# Nanobody mutations against a DUF2442 domain-containing protein

The target was a DUF2442 domain-containing protein from the Terrabacteria group.

Target sequence: MYIIDGIAYAGEQKPALRVSGVRPLDDFRLWVRFSTGETKIFDCKPLFKLPIFAPLRTPETFHSVYIDYGVVTWMGGTIDIAPETLYDGGAPVQEASPA

Starting nanobody, numbered sequentially rather than by an antibody scheme: EVQLLESGGGEVQPGGSLRLSCAASGSIGRLVLSSWYRQAPGKQREWVSTISTGGSTRYAESVKGRFTISRDNAKNTLYLQMSSLRAEDTAVYYCARIYESVDDPDDREMYWGQGTLVTVKP

All structures and binding outcomes here were computed predictions, and none was measured.

## Round 1: Asp107 to Ser

Changing the binder's Asp107 to Ser was predicted to be neutral. Either side chain at this CDR3 position only grazed target Ser20 and Ile67. The neighboring binder Asp106 lost its packing against target Gly21, at no evident cost. The starting nanobody remained the best design so far.

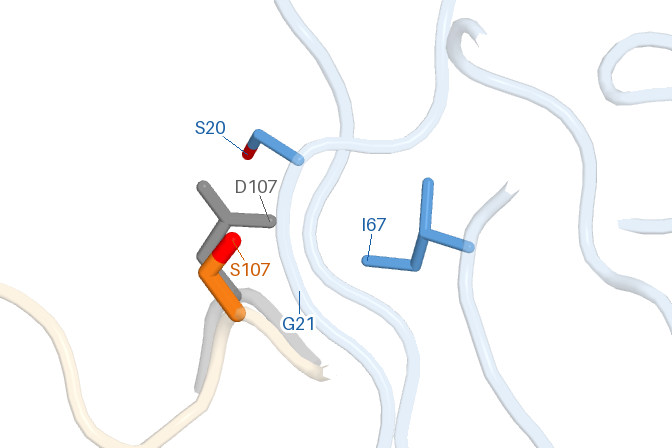
Asp107 to Ser, with the old side chain in gray, the new one in orange, and target Ser20, Gly21 and Ile67 in blue. Throughout, dashed lines are the polar contacts of just the one model drawn; the discussion ignores those that don't recur across predictions.

## Round 2: Arg108 to Ala

Arg108 to Ala, also in CDR3, was predicted to be deleterious and was dropped. The arginine had rested against target Pro24 and Tyr66 while its backbone hydrogen-bonded to that of target Ile67. The alanine variant could not be placed reliably on the target. Alanine can make the same backbone bond, so the missing side chain was the likely problem.

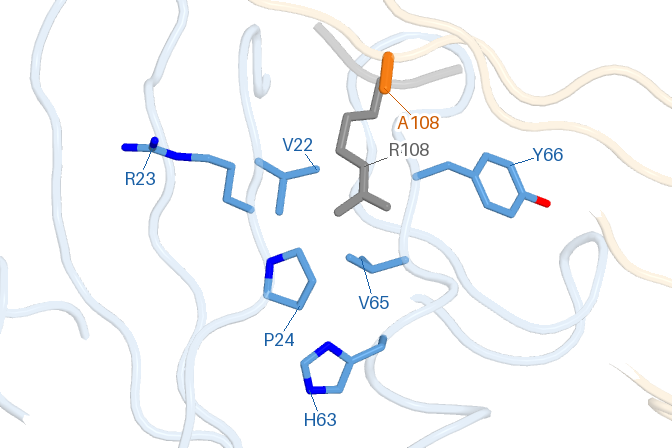
Arg108 to Ala, overlaid on the earlier pose near target Pro24 and Tyr66.

## Round 3: Arg108 to Asn

With Arg108 to Asn, the nanobody was predicted to bind worse. No dependable complex emerged, and arginine stayed. Asparagine is polar but short and uncharged, so polarity alone apparently could not replace the arginine beside target Pro24 and Tyr66.

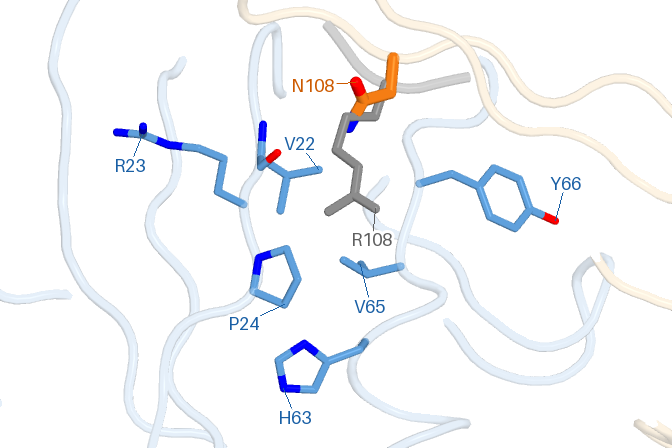
Arg108 to Asn, superimposed on the earlier pose with target Pro24, Val65 and Tyr66.

## Round 4: Glu109 to Asp

The CDR3 mutation Glu109 to Asp was predicted to be neutral and was not kept. Both residues made only marginal contact with target Tyr66 and Ile67. Shortening the side chain preserved its charge and probably sacrificed little packing.

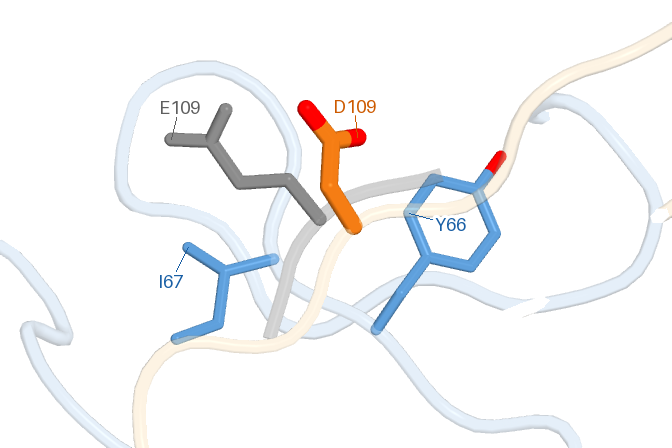
Glu109 to Asp beside target Tyr66 and Ile67.

## Round 5: Asp106 to Arg

Asp106 to Arg was predicted to be deleterious. This CDR3 aspartate had formed salt bridges with target Arg23 and Arg33, packed against target Gly21 and Trp31, and shared a backbone hydrogen bond with target Val22. The variant's placement was uncertain, but a bulky positive residue between those arginines would plausibly turn attraction into repulsion. Asp106 was retained.

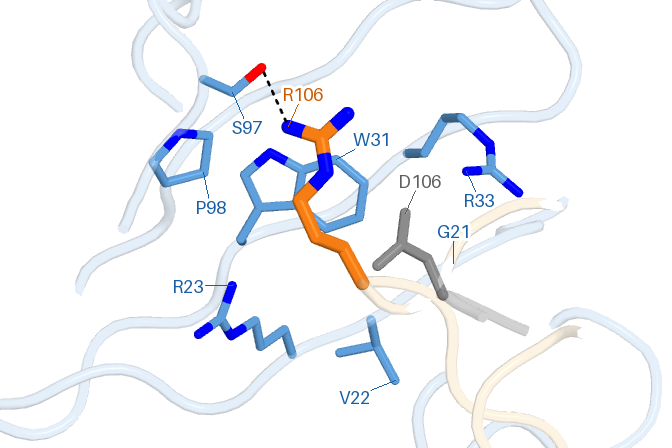
Asp106 to Arg among target Gly21, Val22, Arg23, Trp31 and Arg33.

## Round 6: Arg58 to Tyr

In CDR2, Arg58 to Tyr was predicted to be neutral. Tyrosine kept the packing against target Glu60 but gave up the salt bridge to it. Elsewhere, binder Glu100 gained a salt bridge with target Arg23, binder Asp106 gained a hydrogen bond to target Ser97, and binder Arg30 came near the like-charged target Arg23. Either these changes balanced out or the original bridge was worth little. The mutation was not adopted.

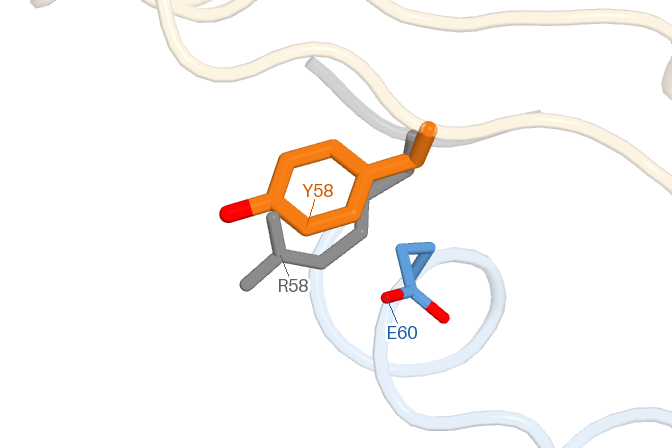
Arg58 to Tyr next to target Glu60.

## Round 7: Arg108 to Tyr

The Arg108 to Tyr variant was predicted to bind worse and was set aside. It had no well-defined binding orientation. Tyrosine offers bulk and a hydroxyl, but its rigid, neutral ring may have been unable to follow arginine's path along target Pro24 and Tyr66.

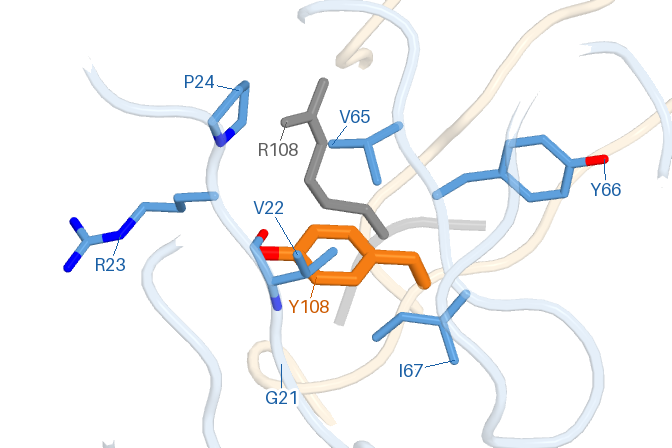
Arg108 to Tyr, laid onto the earlier pose by target Pro24, Tyr66 and Ile67.

## Round 8: Ile98 to Ala

Mutating Ile98 to Ala in CDR3 was predicted to be deleterious. Isoleucine had sat against target Ser64 and Tyr66, whereas the alanine variant gave no trustworthy arrangement. Trimming to a methyl group probably removed useful nonpolar contact with the tyrosine, and Ile98 stayed.

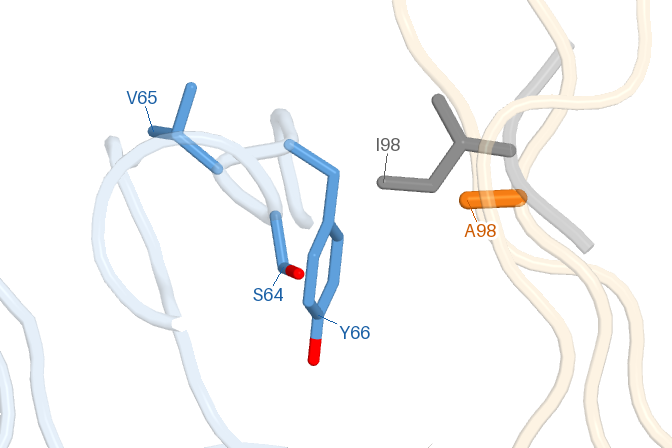
Ile98 to Ala with target Ser64, Val65 and Tyr66.

## Round 9: Arg108 to Phe

Worse binding was predicted for Arg108 to Phe, which was discarded. In principle a phenyl ring could pack against target Pro24 and Tyr66, as arginine had, but the modeled complex was too uncertain to show this. Together with the tyrosine result, it suggested that aromatic bulk was no substitute.

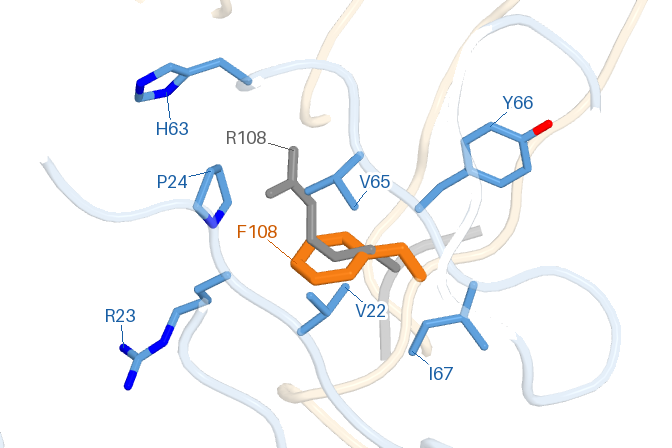
Arg108 to Phe, placed on the earlier pose alongside target Pro24 and Tyr66.

## Round 10: Arg108 to Leu

Arg108 to Leu was predicted to be deleterious. No credible binding mode was found. Leucine resembles the greasy stem of arginine but lacks its reach and charged tip, which may have mattered around target Pro24 and Tyr66. The starting sequence was still the best design so far.

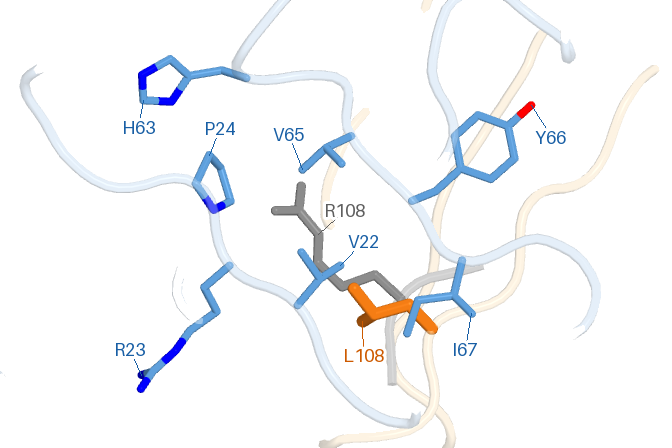
Arg108 to Leu, overlaid on the earlier pose with target Pro24, His63 and Tyr66.

## Round 11: Arg58 to Thr

Arg58 to Thr was predicted to be beneficial, and this variant became the best design so far. Threonine still lay against target Glu60, without arginine's salt bridge. Binder Glu100 paired with target Arg23, binder Asp106 hydrogen-bonded to target Ser97, and binder Arg30 approached the positive charge of target Arg23.

The same changes had accompanied the neutral tyrosine mutation, so they could not by themselves explain the gain. A compact, beta-branched residue may simply have suited this position better.

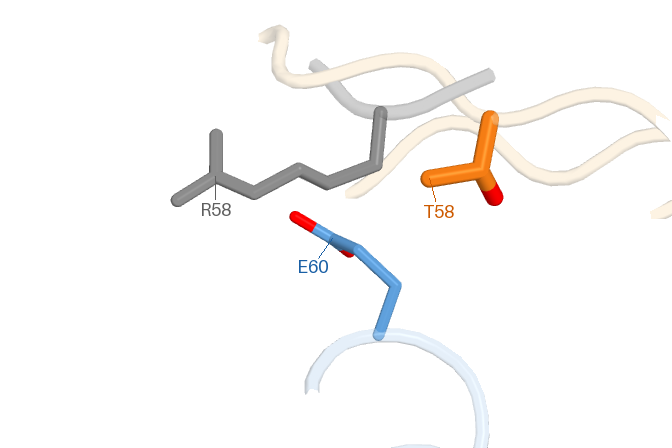
Arg58 to Thr beside target Glu60.

## Round 12: Ile98 to Tyr

Added to the Thr58 design, Ile98 to Tyr was predicted to be strongly deleterious and was rejected. The variant could not be positioned with any certainty. The large ring may have crowded the space by target Ser64 and Tyr66 that isoleucine had filled. With alanine also disfavored, the site appeared sensitive to size and shape.

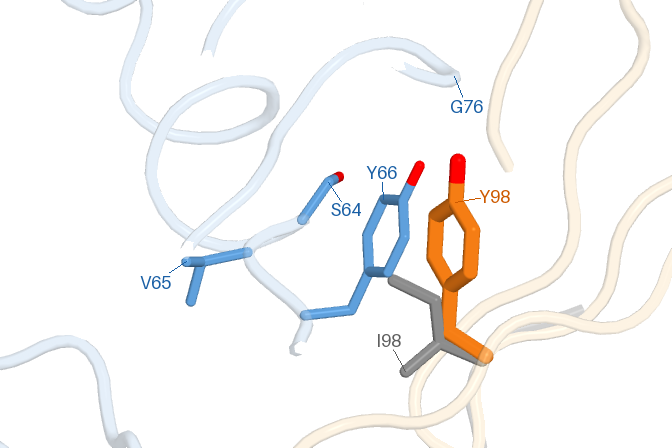
Ile98 to Tyr, superimposed on the earlier pose near target Ser64, Tyr66 and Gly76.

## Round 13: Arg108 to Ile

With Arg108 to Ile, the nanobody was predicted to bind far worse. In the best design so far, arginine lay against target Val22, Pro24 and Tyr66, hydrogen-bonded to the backbone of target His63 and Val65, and kept its backbone pairing with target Ile67. The isoleucine complex was unreliable, so Arg108 stayed. A long side chain ending in hydrogen-bond donors, with a positive charge, was plausibly what every replacement had failed to reproduce.

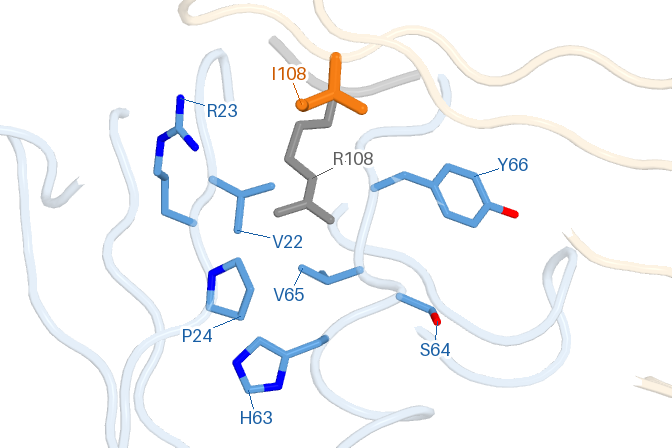
Arg108 to Ile, laid onto the earlier pose among target Val22, Pro24, His63, Val65 and Tyr66.

## Round 14: Met110 to Leu

Met110 to Leu, in CDR3, was predicted to be deleterious and was not carried forward. Both residues leaned on target Tyr66, so the contacts did not explain the difference. Flexible, unbranched methionine may have fitted the ring more closely.

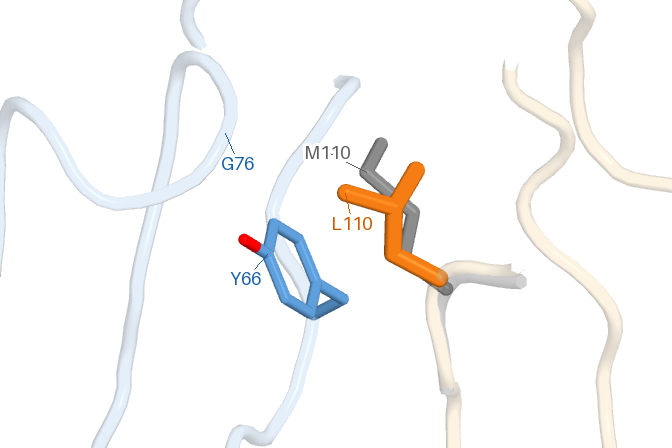
Met110 to Leu with target Tyr66 and Gly76.

## Round 15: Glu109 to Arg

Better binding was predicted for Glu109 to Arg, which joined Thr58 in the best design so far. Like glutamate, arginine only brushed target Tyr66 and Ile67, although the binder's framework Trp47 gained packing against target Met75. Since aspartate here had been neutral, the charge reversal may have helped indirectly, through longer-range electrostatics or a small shift in how the nanobody sat.

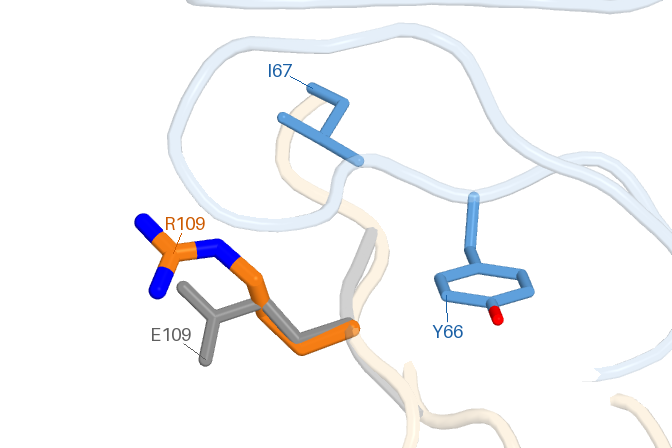
Glu109 to Arg near target Tyr66 and Ile67.

## Round 16: Asp107 to Ser

On the design carrying Thr58 and Arg109, Asp107 to Ser was predicted to be deleterious, so aspartate stayed. As in round 1, contact with target Ser20 and Ile67 remained slight, and binder Asp106 lost its packing against target Gly21. The contacts did not reveal why a once neutral mutation now carried a cost. Perhaps Asp107 mattered more to the loop's shape with Arg109 nearby.

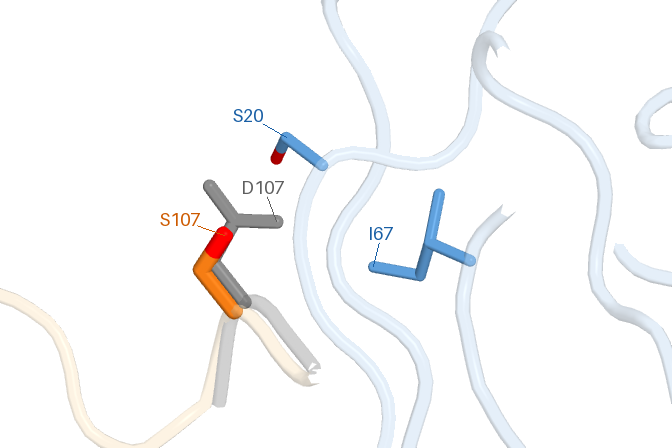
Asp107 to Ser beside target Ser20 and Ile67.

## Round 17: Met110 to Thr

The Met110 to Thr variant was predicted to bind far worse and was dropped. Threonine still met target Tyr66, but being shorter and more polar than methionine, it probably covered the ring less well. Leucine's milder penalty, though on an earlier design, fitted that reading.

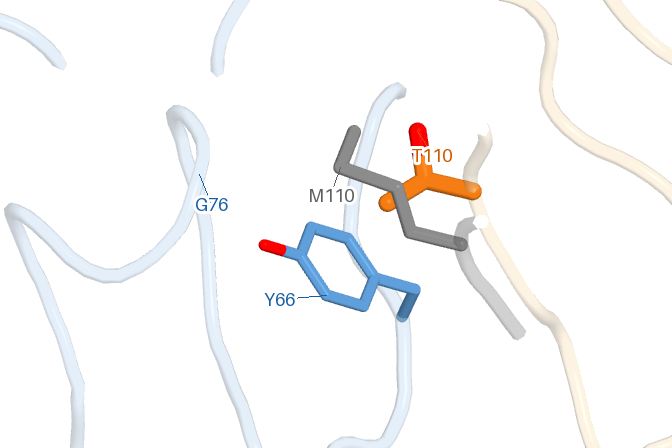
Met110 to Thr alongside target Tyr66 and Gly76.

## Round 18: Leu33 to Ser

Leu33 to Ser, in CDR1, was predicted to be strongly beneficial and was kept. Leucine had packed against target Ser64, whereas serine formed a hydrogen bond with it. A small hydroxyl side chain likely suited this polar spot by supplying a bonding partner and taking up less room.

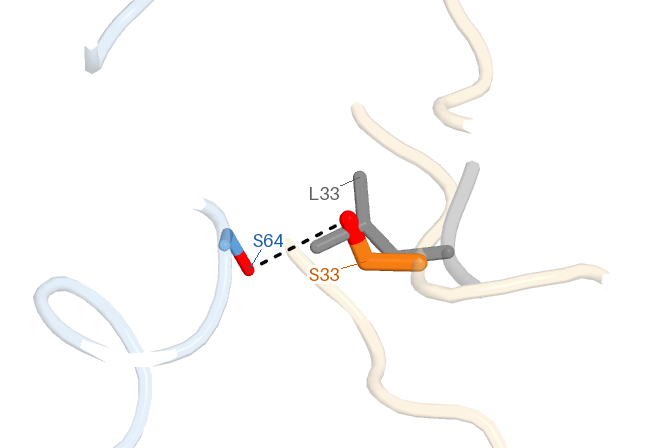
Leu33 to Ser next to target Ser64.

## The final design and what the target favored

The best design overall combined Leu33 to Ser, Arg58 to Thr and Glu109 to Arg. It was predicted to bind far better than the start, and its interface was modeled with confidence.

Final sequence: EVQLLESGGGEVQPGGSLRLSCAASGSIGRLVSSSWYRQAPGKQREWVSTISTGGSTTYAESVKGRFTISRDNAKNTLYLQMSSLRAEDTAVYYCARIYESVDDPDDRRMYWGQGTLVTVKP

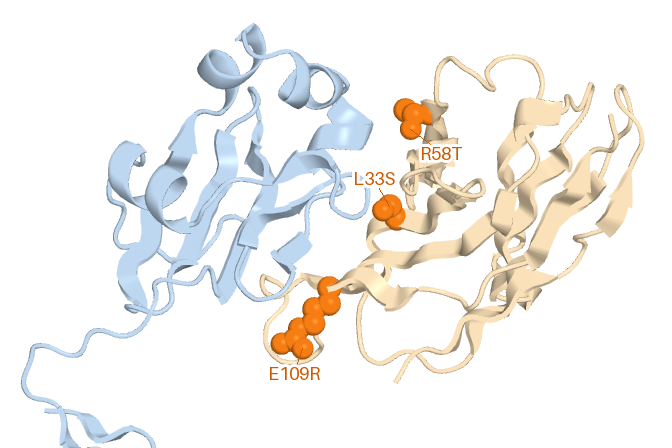
The final complex, with the target in pale blue, the binder in pale orange, and side chains that differ from the start as orange spheres.

The predictions favored an interface carried largely by CDR3. Acidic binder residues met the target's arginines: Glu100 paired with Arg23, Asp104 with Arg33, and Asp106 with both. Binder Arg108 reached the target backbone at His63 and Val65, and was preferred despite lying near target Arg23 in the final model. Around target Tyr66, the favored nonpolar side chains were the binder's medium-sized Ile98 and flexible Met110. The framework aromatics Tyr37, Trp47 and Trp112 covered the target's Met75 and Gly76 patch, although they were never varied.

Elsewhere on the binder, the predictions favored a small hydrogen-bonding residue at 33 facing target Ser64, a compact threonine at 58 against target Glu60, and arginine at 109 with Asp107 retained. They argued against reversing the charge at 106, replacing Arg108, putting a tiny or aromatic residue at 98, or using a shorter, branched side chain at 110.